# Recognizing an Aromatic Surface on a Bacteroidota Aminotransferase

A surface rich in tryptophan, phenylalanine and methionine poses a particular problem: its partner must cover broad rings and flexible, oily side chains while accommodating the polar backbone between them. Such a site, formed by loops, strands and a helix of a Bacteroidota aminotransferase, here meets an 80-residue helical minibinder.

Target sequence, possibly one domain of the enzyme: MAEYHVKSNNSLSFEITKSSQLVGSLTYKSWFTFNAEIETAEHQRYQIEPKGFWGTTIELKNGEQVLLKFRMNWTGEIVIQTSFNGMKNGYVFKHRGVFKDSFVLTDQEGIELLVLKPNLSWKLMNYEYQIITTEHFETFPNKEILLITALHCANYYMSMMVGAVI

Starting binder: LVEEIFRHVRETAETADSDDEELHAAQAAEFRRLVQEFARRTGLSLREAARVLLREFQREYPGNGRAIQMAFILFKPVLQ

Predicted structure:
């Protein structure tokens, strides 16, 4: 189990820390395009790009290599498919609770891996989150990429479902 | 006209995964035409019309994630 904090200096740049140590960052080129860059503490960089005519499939890439794809299903869940070193896995990102705005990342069997909570003043443009992971998630070799991807999914959901008129 | 716009958004969402780029381009053009007509009839600017329509769509279909996603995609170029 671990606890992470997400802070934003503006609506376009988010930093994730664990015990005050940088884990990674998520930076948007423009809020409305959802083109973004992930950088880990080890200075590995990944690009997030919407794909297709409507941009409904989103890819996370290292150069030209697609490591992760996600899209929203009809019930509003975000289905994530990864391919790390040829190993394919699936995850589901969901919104949970109206008055306790939280998001959950699960595996394909519905086992919770992490919970992401926006702070109470998120709607006042204070873009902070708390992330609590399970011990199982903390064993993942690719956990930093998944963690930052979950943050992006939260921002994506909040922009589309809550703050679309900003 | 509002119901026609909302039906158009939902139908566009249903065909979003198609490979038919000509269909998608026609759907985008028809959407723009409908929103422009709504703005004209109401006296709103195009941006104001888009903002009102998107807000009403979100209120009408809160449990339909793909439809809201498509609404956001369609209204985004108008809102900027």
């Amino acid at each position: 189990m671990a606890e992470y904090h997400v802070k934003s200096n503006n609506s376009l740049s988010f930093e994730i820390t664990k015990s005050s140590q940088l884990v990674g960052s998520l930076t948007y080129k423009s809020w409305f395009t959802f083109n973004a860059e992930i950088e880990t503490a080890e200075h590995q960089r990944y690009q997030i790009e919407p794909k297709g005519f409507w941009g409904t499939t989103i890819e996370l890439k290292n150069g030209e290599q697609v490591l992760l794809k996600f899209r929203m299903n009809w019930t509003g869940e975000i289905v994530i498919q990864t391919s790390f070193n040829g190993m394919k896995n699936g995850y589901v990102f969901k919104h949970r609770g109206v008055f306790k705005d939280s998001f959950v990342l699960t595996d394909q069997e519905g086992i919770e891996l992490l919970v992401l909570k926006p702070n109470l003043s998120w709607k006042l443009m204070n873009y902070e989150y708390q992330i609590i992971t399970t011990e199982h998630f903390e064993t993942f070799p690719n956990k930093e990429i998944l963690l930052i991807t979950a943050l992006h999914c939260a921002n994506y959901y909040m922009s589309m479902m809550v703050g679309a008129v900003i | 006209l509002v119901e026609e716009i909302f039906r158009h958004v939902r139908e566009t969402a249903e065909t979003a995964d198609s490979d038919d780029e000509e269909l998608h381009a026609a759907q985008a053009a028809e959407f723009r035409r409908l929103v422009q007509e709504f703005a004209r009839r109401t006296g709103l600017s195009l941006r104001e019309a888009a903002r009102v329509l998107l807000r009403e769509f979100q209120r009408e279909y809160p449990g339909n994630g793909r439809a809201i996603q498509m609404a956001f995609i369609l209204f985004k170029p108008v809102l900027q």

All structures and outcomes are computational predictions, untested by experiment. Each round makes one substitution in the template, the best design so far.

## 1. Arginine 55 to glutamate

Swapped into the template, arginine 55 to glutamate leaves predicted binding essentially unchanged. The arginine, on binder helix 3, only grazes target Val165, and glutamate finds no lasting partner. So marginal a contact may explain why charge reversal is tolerated. The template keeps arginine.

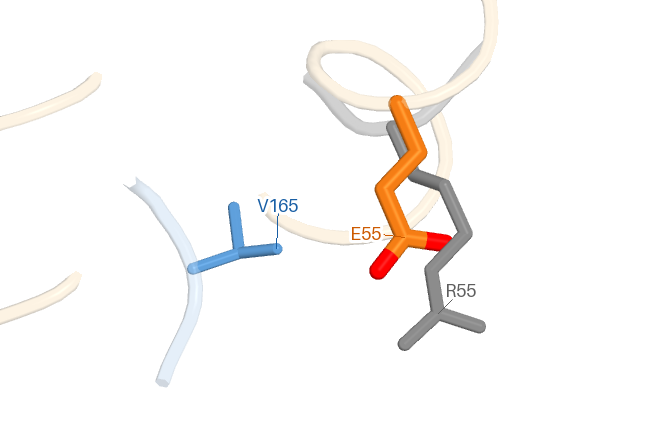
Arginine 55 (gray) to glutamate (orange), with target Val165 in blue. Throughout, dashed lines are the polar contacts of just the one model drawn; the text counts only contacts that most of the models share.

## 2. Lysine 76 to methionine

Benchmarked against the template, lysine 76 to methionine ranks about equally for predicted binding. On binder helix 4, lysine rests against target Phe32 and hydrogen-bonds to its backbone. Methionine forfeits that bond but touches both Trp31 and Phe32 of the target, so added nonpolar contact may offset the loss. Lysine stays.

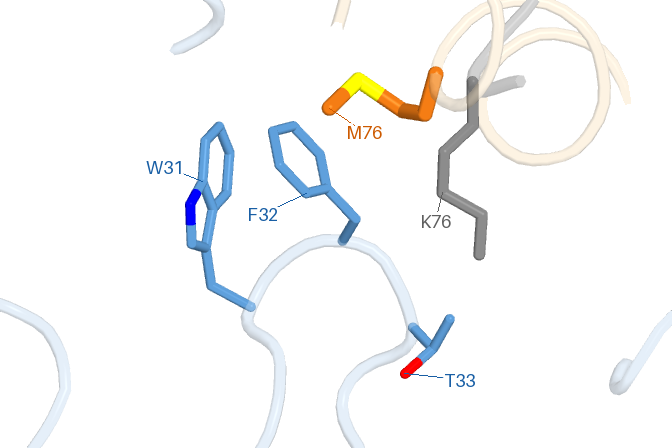
Lysine 76 to methionine, with target Trp31, Phe32 and Thr33.

## 3. Alanine 16 to leucine

The predicted affinity conferred by alanine 16 to leucine trails that of the template. Alanine, in a binder loop, brushes target Trp54. Leucine reaches target Thr56, but binder Arg66 loses contact with target Met72 and Asn73, suggesting that the extra bulk disturbs the fit nearby.

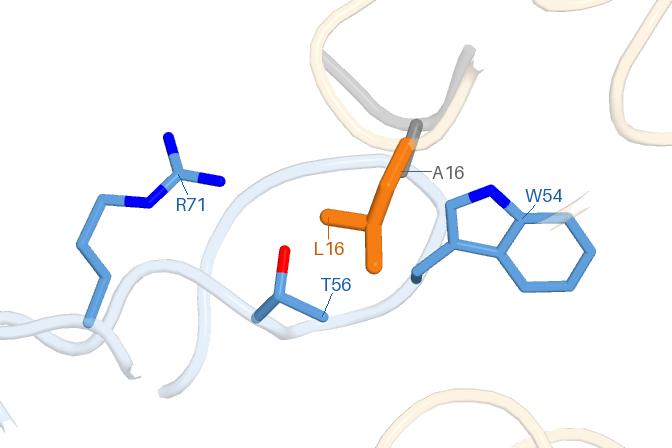
Alanine 16 to leucine, with target Trp54, Thr56 and Arg71.

## 4. Histidine 24 to arginine

With histidine 24 changed to arginine, the binder is predicted to hold the target far more loosely. Histidine, on helix 2, lies against target Phe53 and Trp54 and hydrogen-bonds to the latter. Arginine cannot be placed reliably, so its contacts are unknown; a long, flexible chain may be a poor replacement for a compact polar ring.

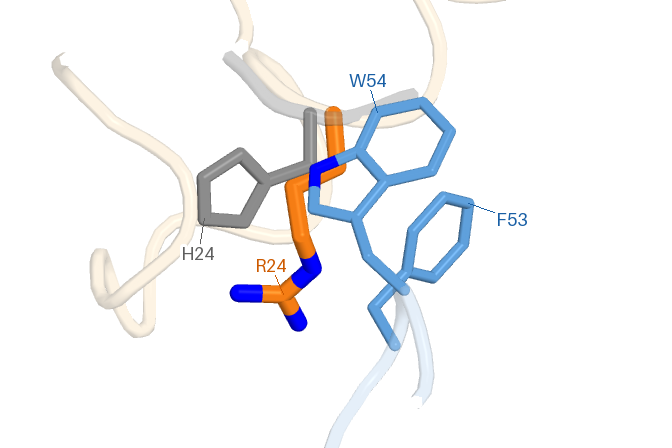
Histidine 24 to arginine, with target Phe53 and Trp54.

## 5. Histidine 24 to tyrosine

The binder carrying histidine 24 to tyrosine is expected to bind less avidly than the template. Tyrosine preserves packing with target Phe53 and Trp54 but loses the hydrogen bond. Together with round 4, this suggests that both histidine's ring and its hydrogen bonding matter.

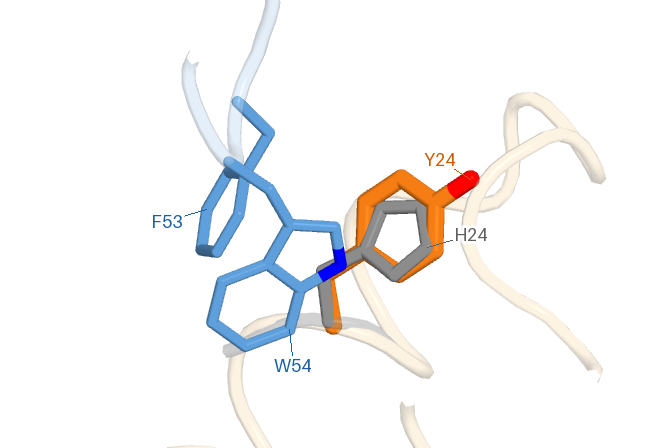
Histidine 24 to tyrosine, beside target Phe53 and Trp54.

## 6. Glutamine 58 to methionine

Set against the template, glutamine 58 to methionine is practically indistinguishable in computed binding. This helix 3 position trades a hydrogen bond to the backbone of target Met160 for packing against target Ala164, plausibly an even exchange. Glutamine is retained.

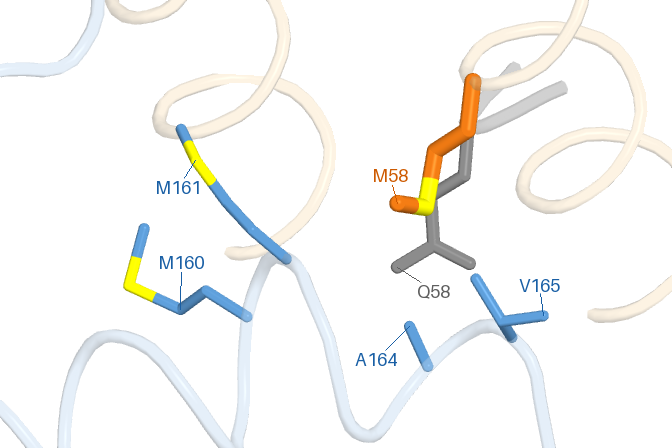
Glutamine 58 to methionine, with target Met160, Met161, Ala164 and Val165.

## 7. Phenylalanine 72 to tyrosine

Introduced into the template, phenylalanine 72 to tyrosine does not appreciably alter predicted binding. Phenylalanine, on helix 4, contacts target Phe32, Phe34 and Met160, of which tyrosine keeps only Met160. The contacts do not explain why this loss is tolerated. The template is unchanged.

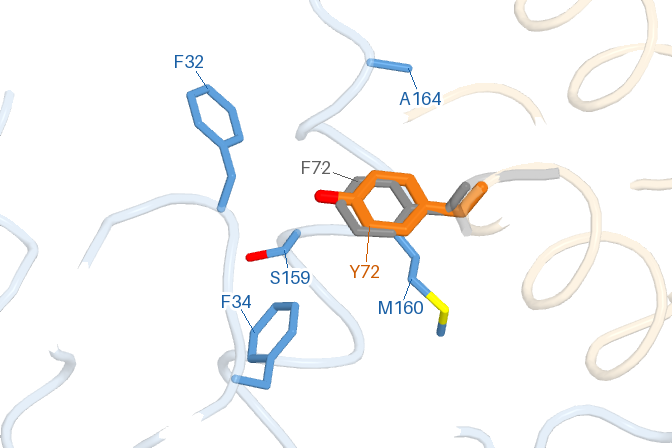
Phenylalanine 72 to tyrosine, with target Phe32, Phe34 and Met160.

## 8. Leucine 54 to tyrosine

Compared with the template, leucine 54 to tyrosine ranks higher for predicted binding. Leucine, on binder helix 3, has no persistent target contact. Tyrosine hydrogen-bonds to the backbone of target Met160 and rests against target Gly163, while binder Phe72 gains contact with target Tyr156 and Ser159.

The longer, hydroxyl-tipped side chain probably suits the end of the target helix, where backbone groups often lack helical partners. This variant becomes the template.

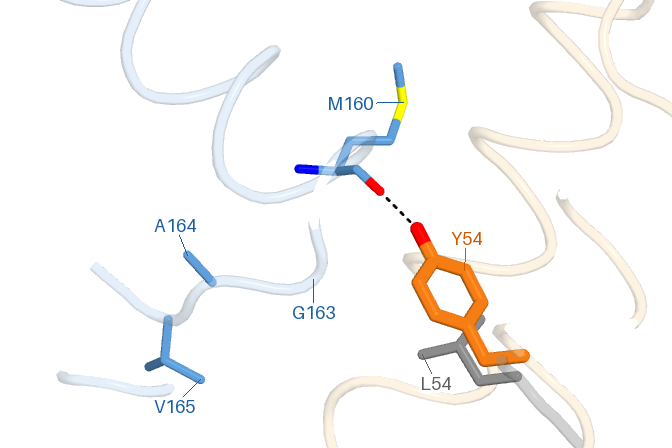
Leucine 54 to tyrosine, with target Met160, Gly163, Ala164 and Val165.

## 9. Proline 77 to arginine

The predicted affinity conferred by proline 77 to arginine far exceeds that of the template. Proline, on helix 4, makes no sustained target contact, whereas arginine lies against target Phe53 and Trp54. Binder Tyr54 also gains contact with target Ile166, and binder Phe72 with target Gly163.

Arginine's flat, positively charged tip generally pairs well with aromatic faces, and removing proline may also steady the helix. Either effect could contribute. Arg77 joins Tyr54 in the template.

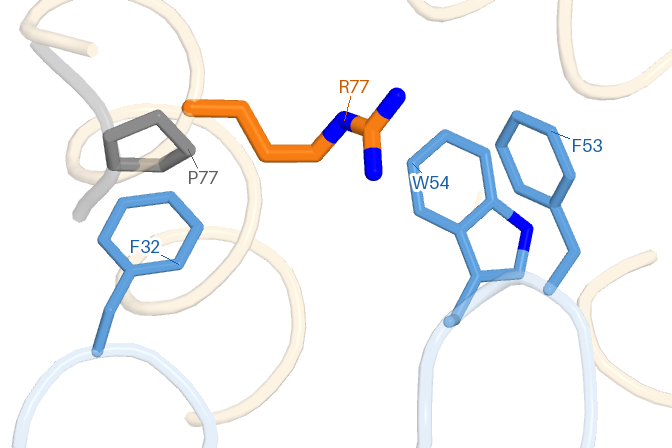
Proline 77 to arginine, with target Phe32, Phe53 and Trp54.

## 10. Isoleucine 73 to leucine

With isoleucine 73 changed to leucine, modelled binding is looser. Isoleucine, on helix 4, sits against target Trp54; leucine only skims target Trp54, Thr56 and Tyr156. Binder Asn64 also loses contact with target Trp74. Because these side chains are isomers, the loss probably reflects where they branch.

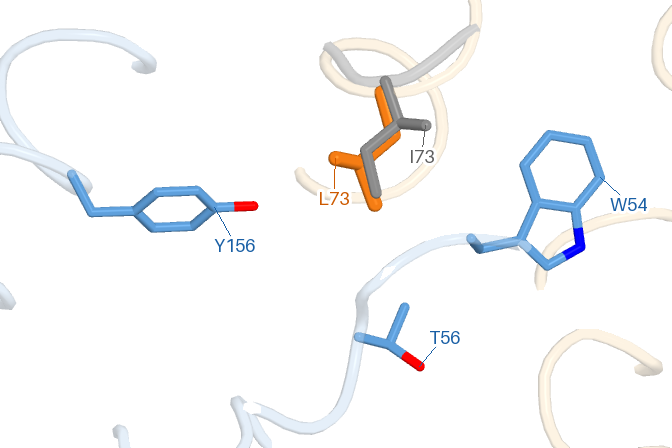
Isoleucine 73 to leucine, with target Trp54, Thr56 and Tyr156.

## 11. Phenylalanine 72 to tyrosine

The binder carrying phenylalanine 72 to tyrosine is expected to bind less avidly than the current template. Phenylalanine now contacts target Phe34, Tyr156, Ser159, Met160, Gly163 and Ile166. Tyrosine gains target Phe32 but gives up Tyr156, Ser159 and Gly163.

The same substitution is neutral in round 7. With Tyr54 and Arg77 in the binder, the ring appears more closely surrounded, perhaps leaving less room for a hydroxyl.

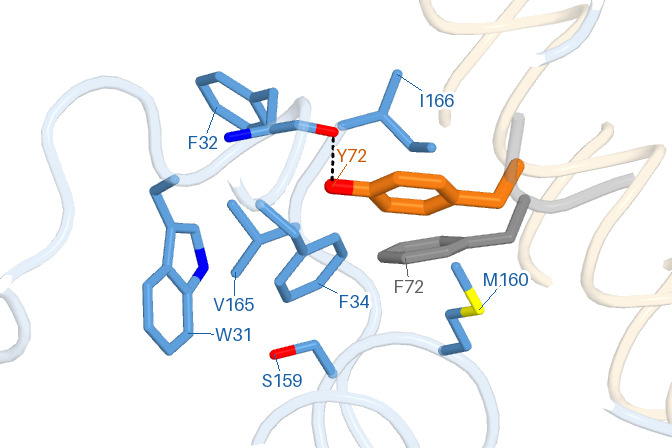
Phenylalanine 72 to tyrosine, with target Phe32, Phe34, Ser159, Met160 and Ile166.

## 12. Alanine 25 to arginine

Set against the template, alanine 25 to arginine shows much the same computed binding. Both side chains touch target Phe53 from helix 2, and the extra length and charge find no new partner. Alanine remains.

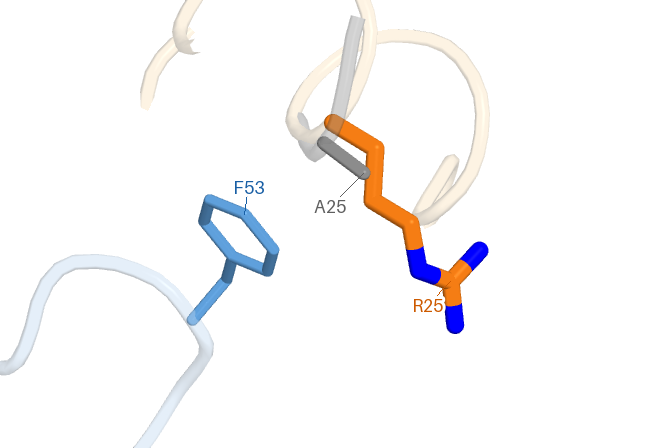
Alanine 25 to arginine, beside target Phe53.

## 13. Lysine 76 to valine

Swapped into the template, lysine 76 to valine impairs predicted binding. Lysine now lies along target Phe32, Val165 and Ile166, still bonding to the Phe32 backbone. Valine keeps the packing with Phe32 and Ile166 but loses Val165 and the hydrogen bond. Its shorter reach and weaker preference for helices may both count against it.

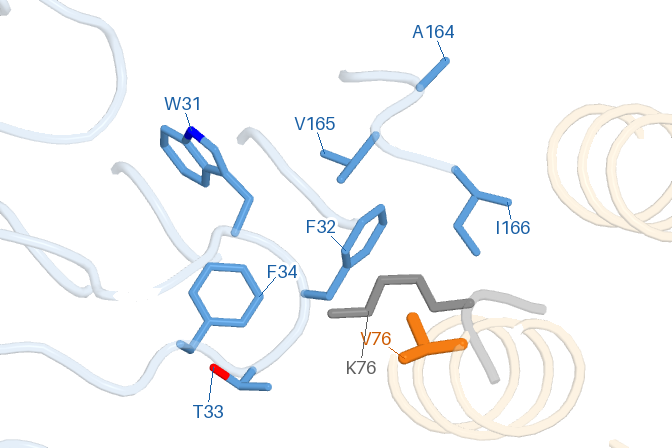
Lysine 76 to valine, with target Phe32, Val165 and Ile166.

## 14. Arginine 77 to phenylalanine

Benchmarked against the template, arginine 77 to phenylalanine ranks lower for predicted binding. Arginine's contacts with target Phe53 and Trp54 disappear, and phenylalanine forms no stable replacements. Since neither residue is proline, the gain in round 9 probably owes something to arginine itself. An aromatic patch does not necessarily favor another ring.

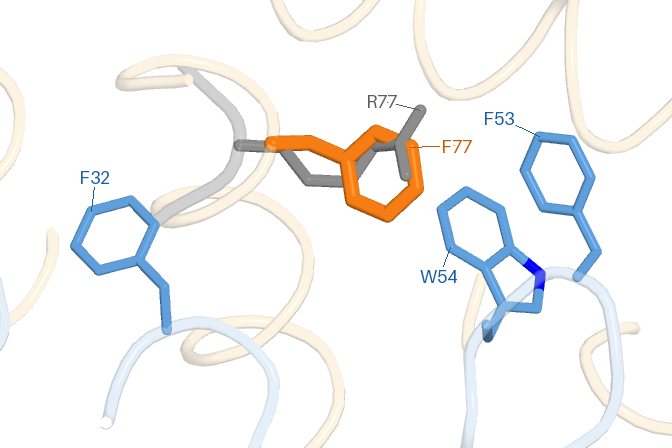
Arginine 77 to phenylalanine, with target Phe32, Phe53 and Trp54.

## 15. Lysine 76 to glycine

The predicted affinity conferred by lysine 76 to glycine falls below that of the template. Glycine loses target Phe32 and Val165, scarcely reaches target Ile166, and may loosen helix 4. Methionine is tolerated without the hydrogen bond in round 2, albeit on an earlier template, so length may matter more here than charge.

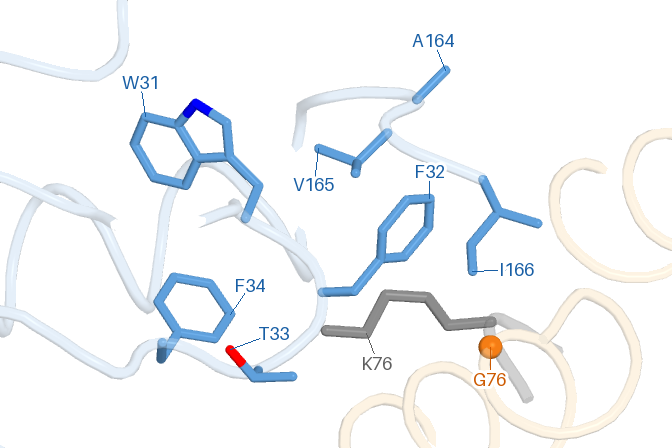
Lysine 76 to glycine, with target Phe32, Val165 and Ile166.

## What the target asks of a binder

The best design combines leucine 54 to tyrosine with proline 77 to arginine. It ranks far above the start for predicted binding, and its interface is modelled with confidence.

Final binder: LVEEIFRHVRETAETADSDDEELHAAQAAEFRRLVQEFARRTGLSLREAARVLYREFQREYPGNGRAIQMAFILFKRVLQ

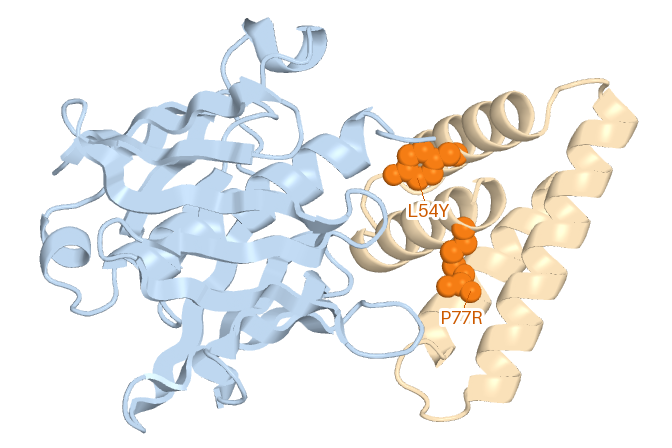
The final complex, with the target pale blue, the binder pale orange, and the substituted binder side chains Tyr54 and Arg77 as orange spheres.

Around target Phe53 and Trp54, the predictions favor a compact hydrogen-bonding ring at binder position 24, isoleucine's branching at 73, and arginine's long, cationic side chain at 77. Around target Met160 and the following loop, they favor a tyrosine at binder position 54 that reaches the backbone, alongside phenylalanine at 72. Near target Phe32, they favor a long side chain such as lysine at binder position 76.

The modelled interface also includes a salt bridge from binder Asp17 to target Arg71 and a backbone hydrogen bond from binder Gly65 to target Trp74, though no round tests these directly. Binder positions 25, 55 and 58 tolerate the substitutions tried.

In the binder, the predictions argue against leucine at 16 or 73, arginine or tyrosine at 24, short side chains at 76, proline or phenylalanine at 77, and tyrosine at 72 once Tyr54 and Arg77 are present. Oily as this surface is, they favor fitted shape, sufficient reach and well-placed polar groups over added hydrophobicity alone.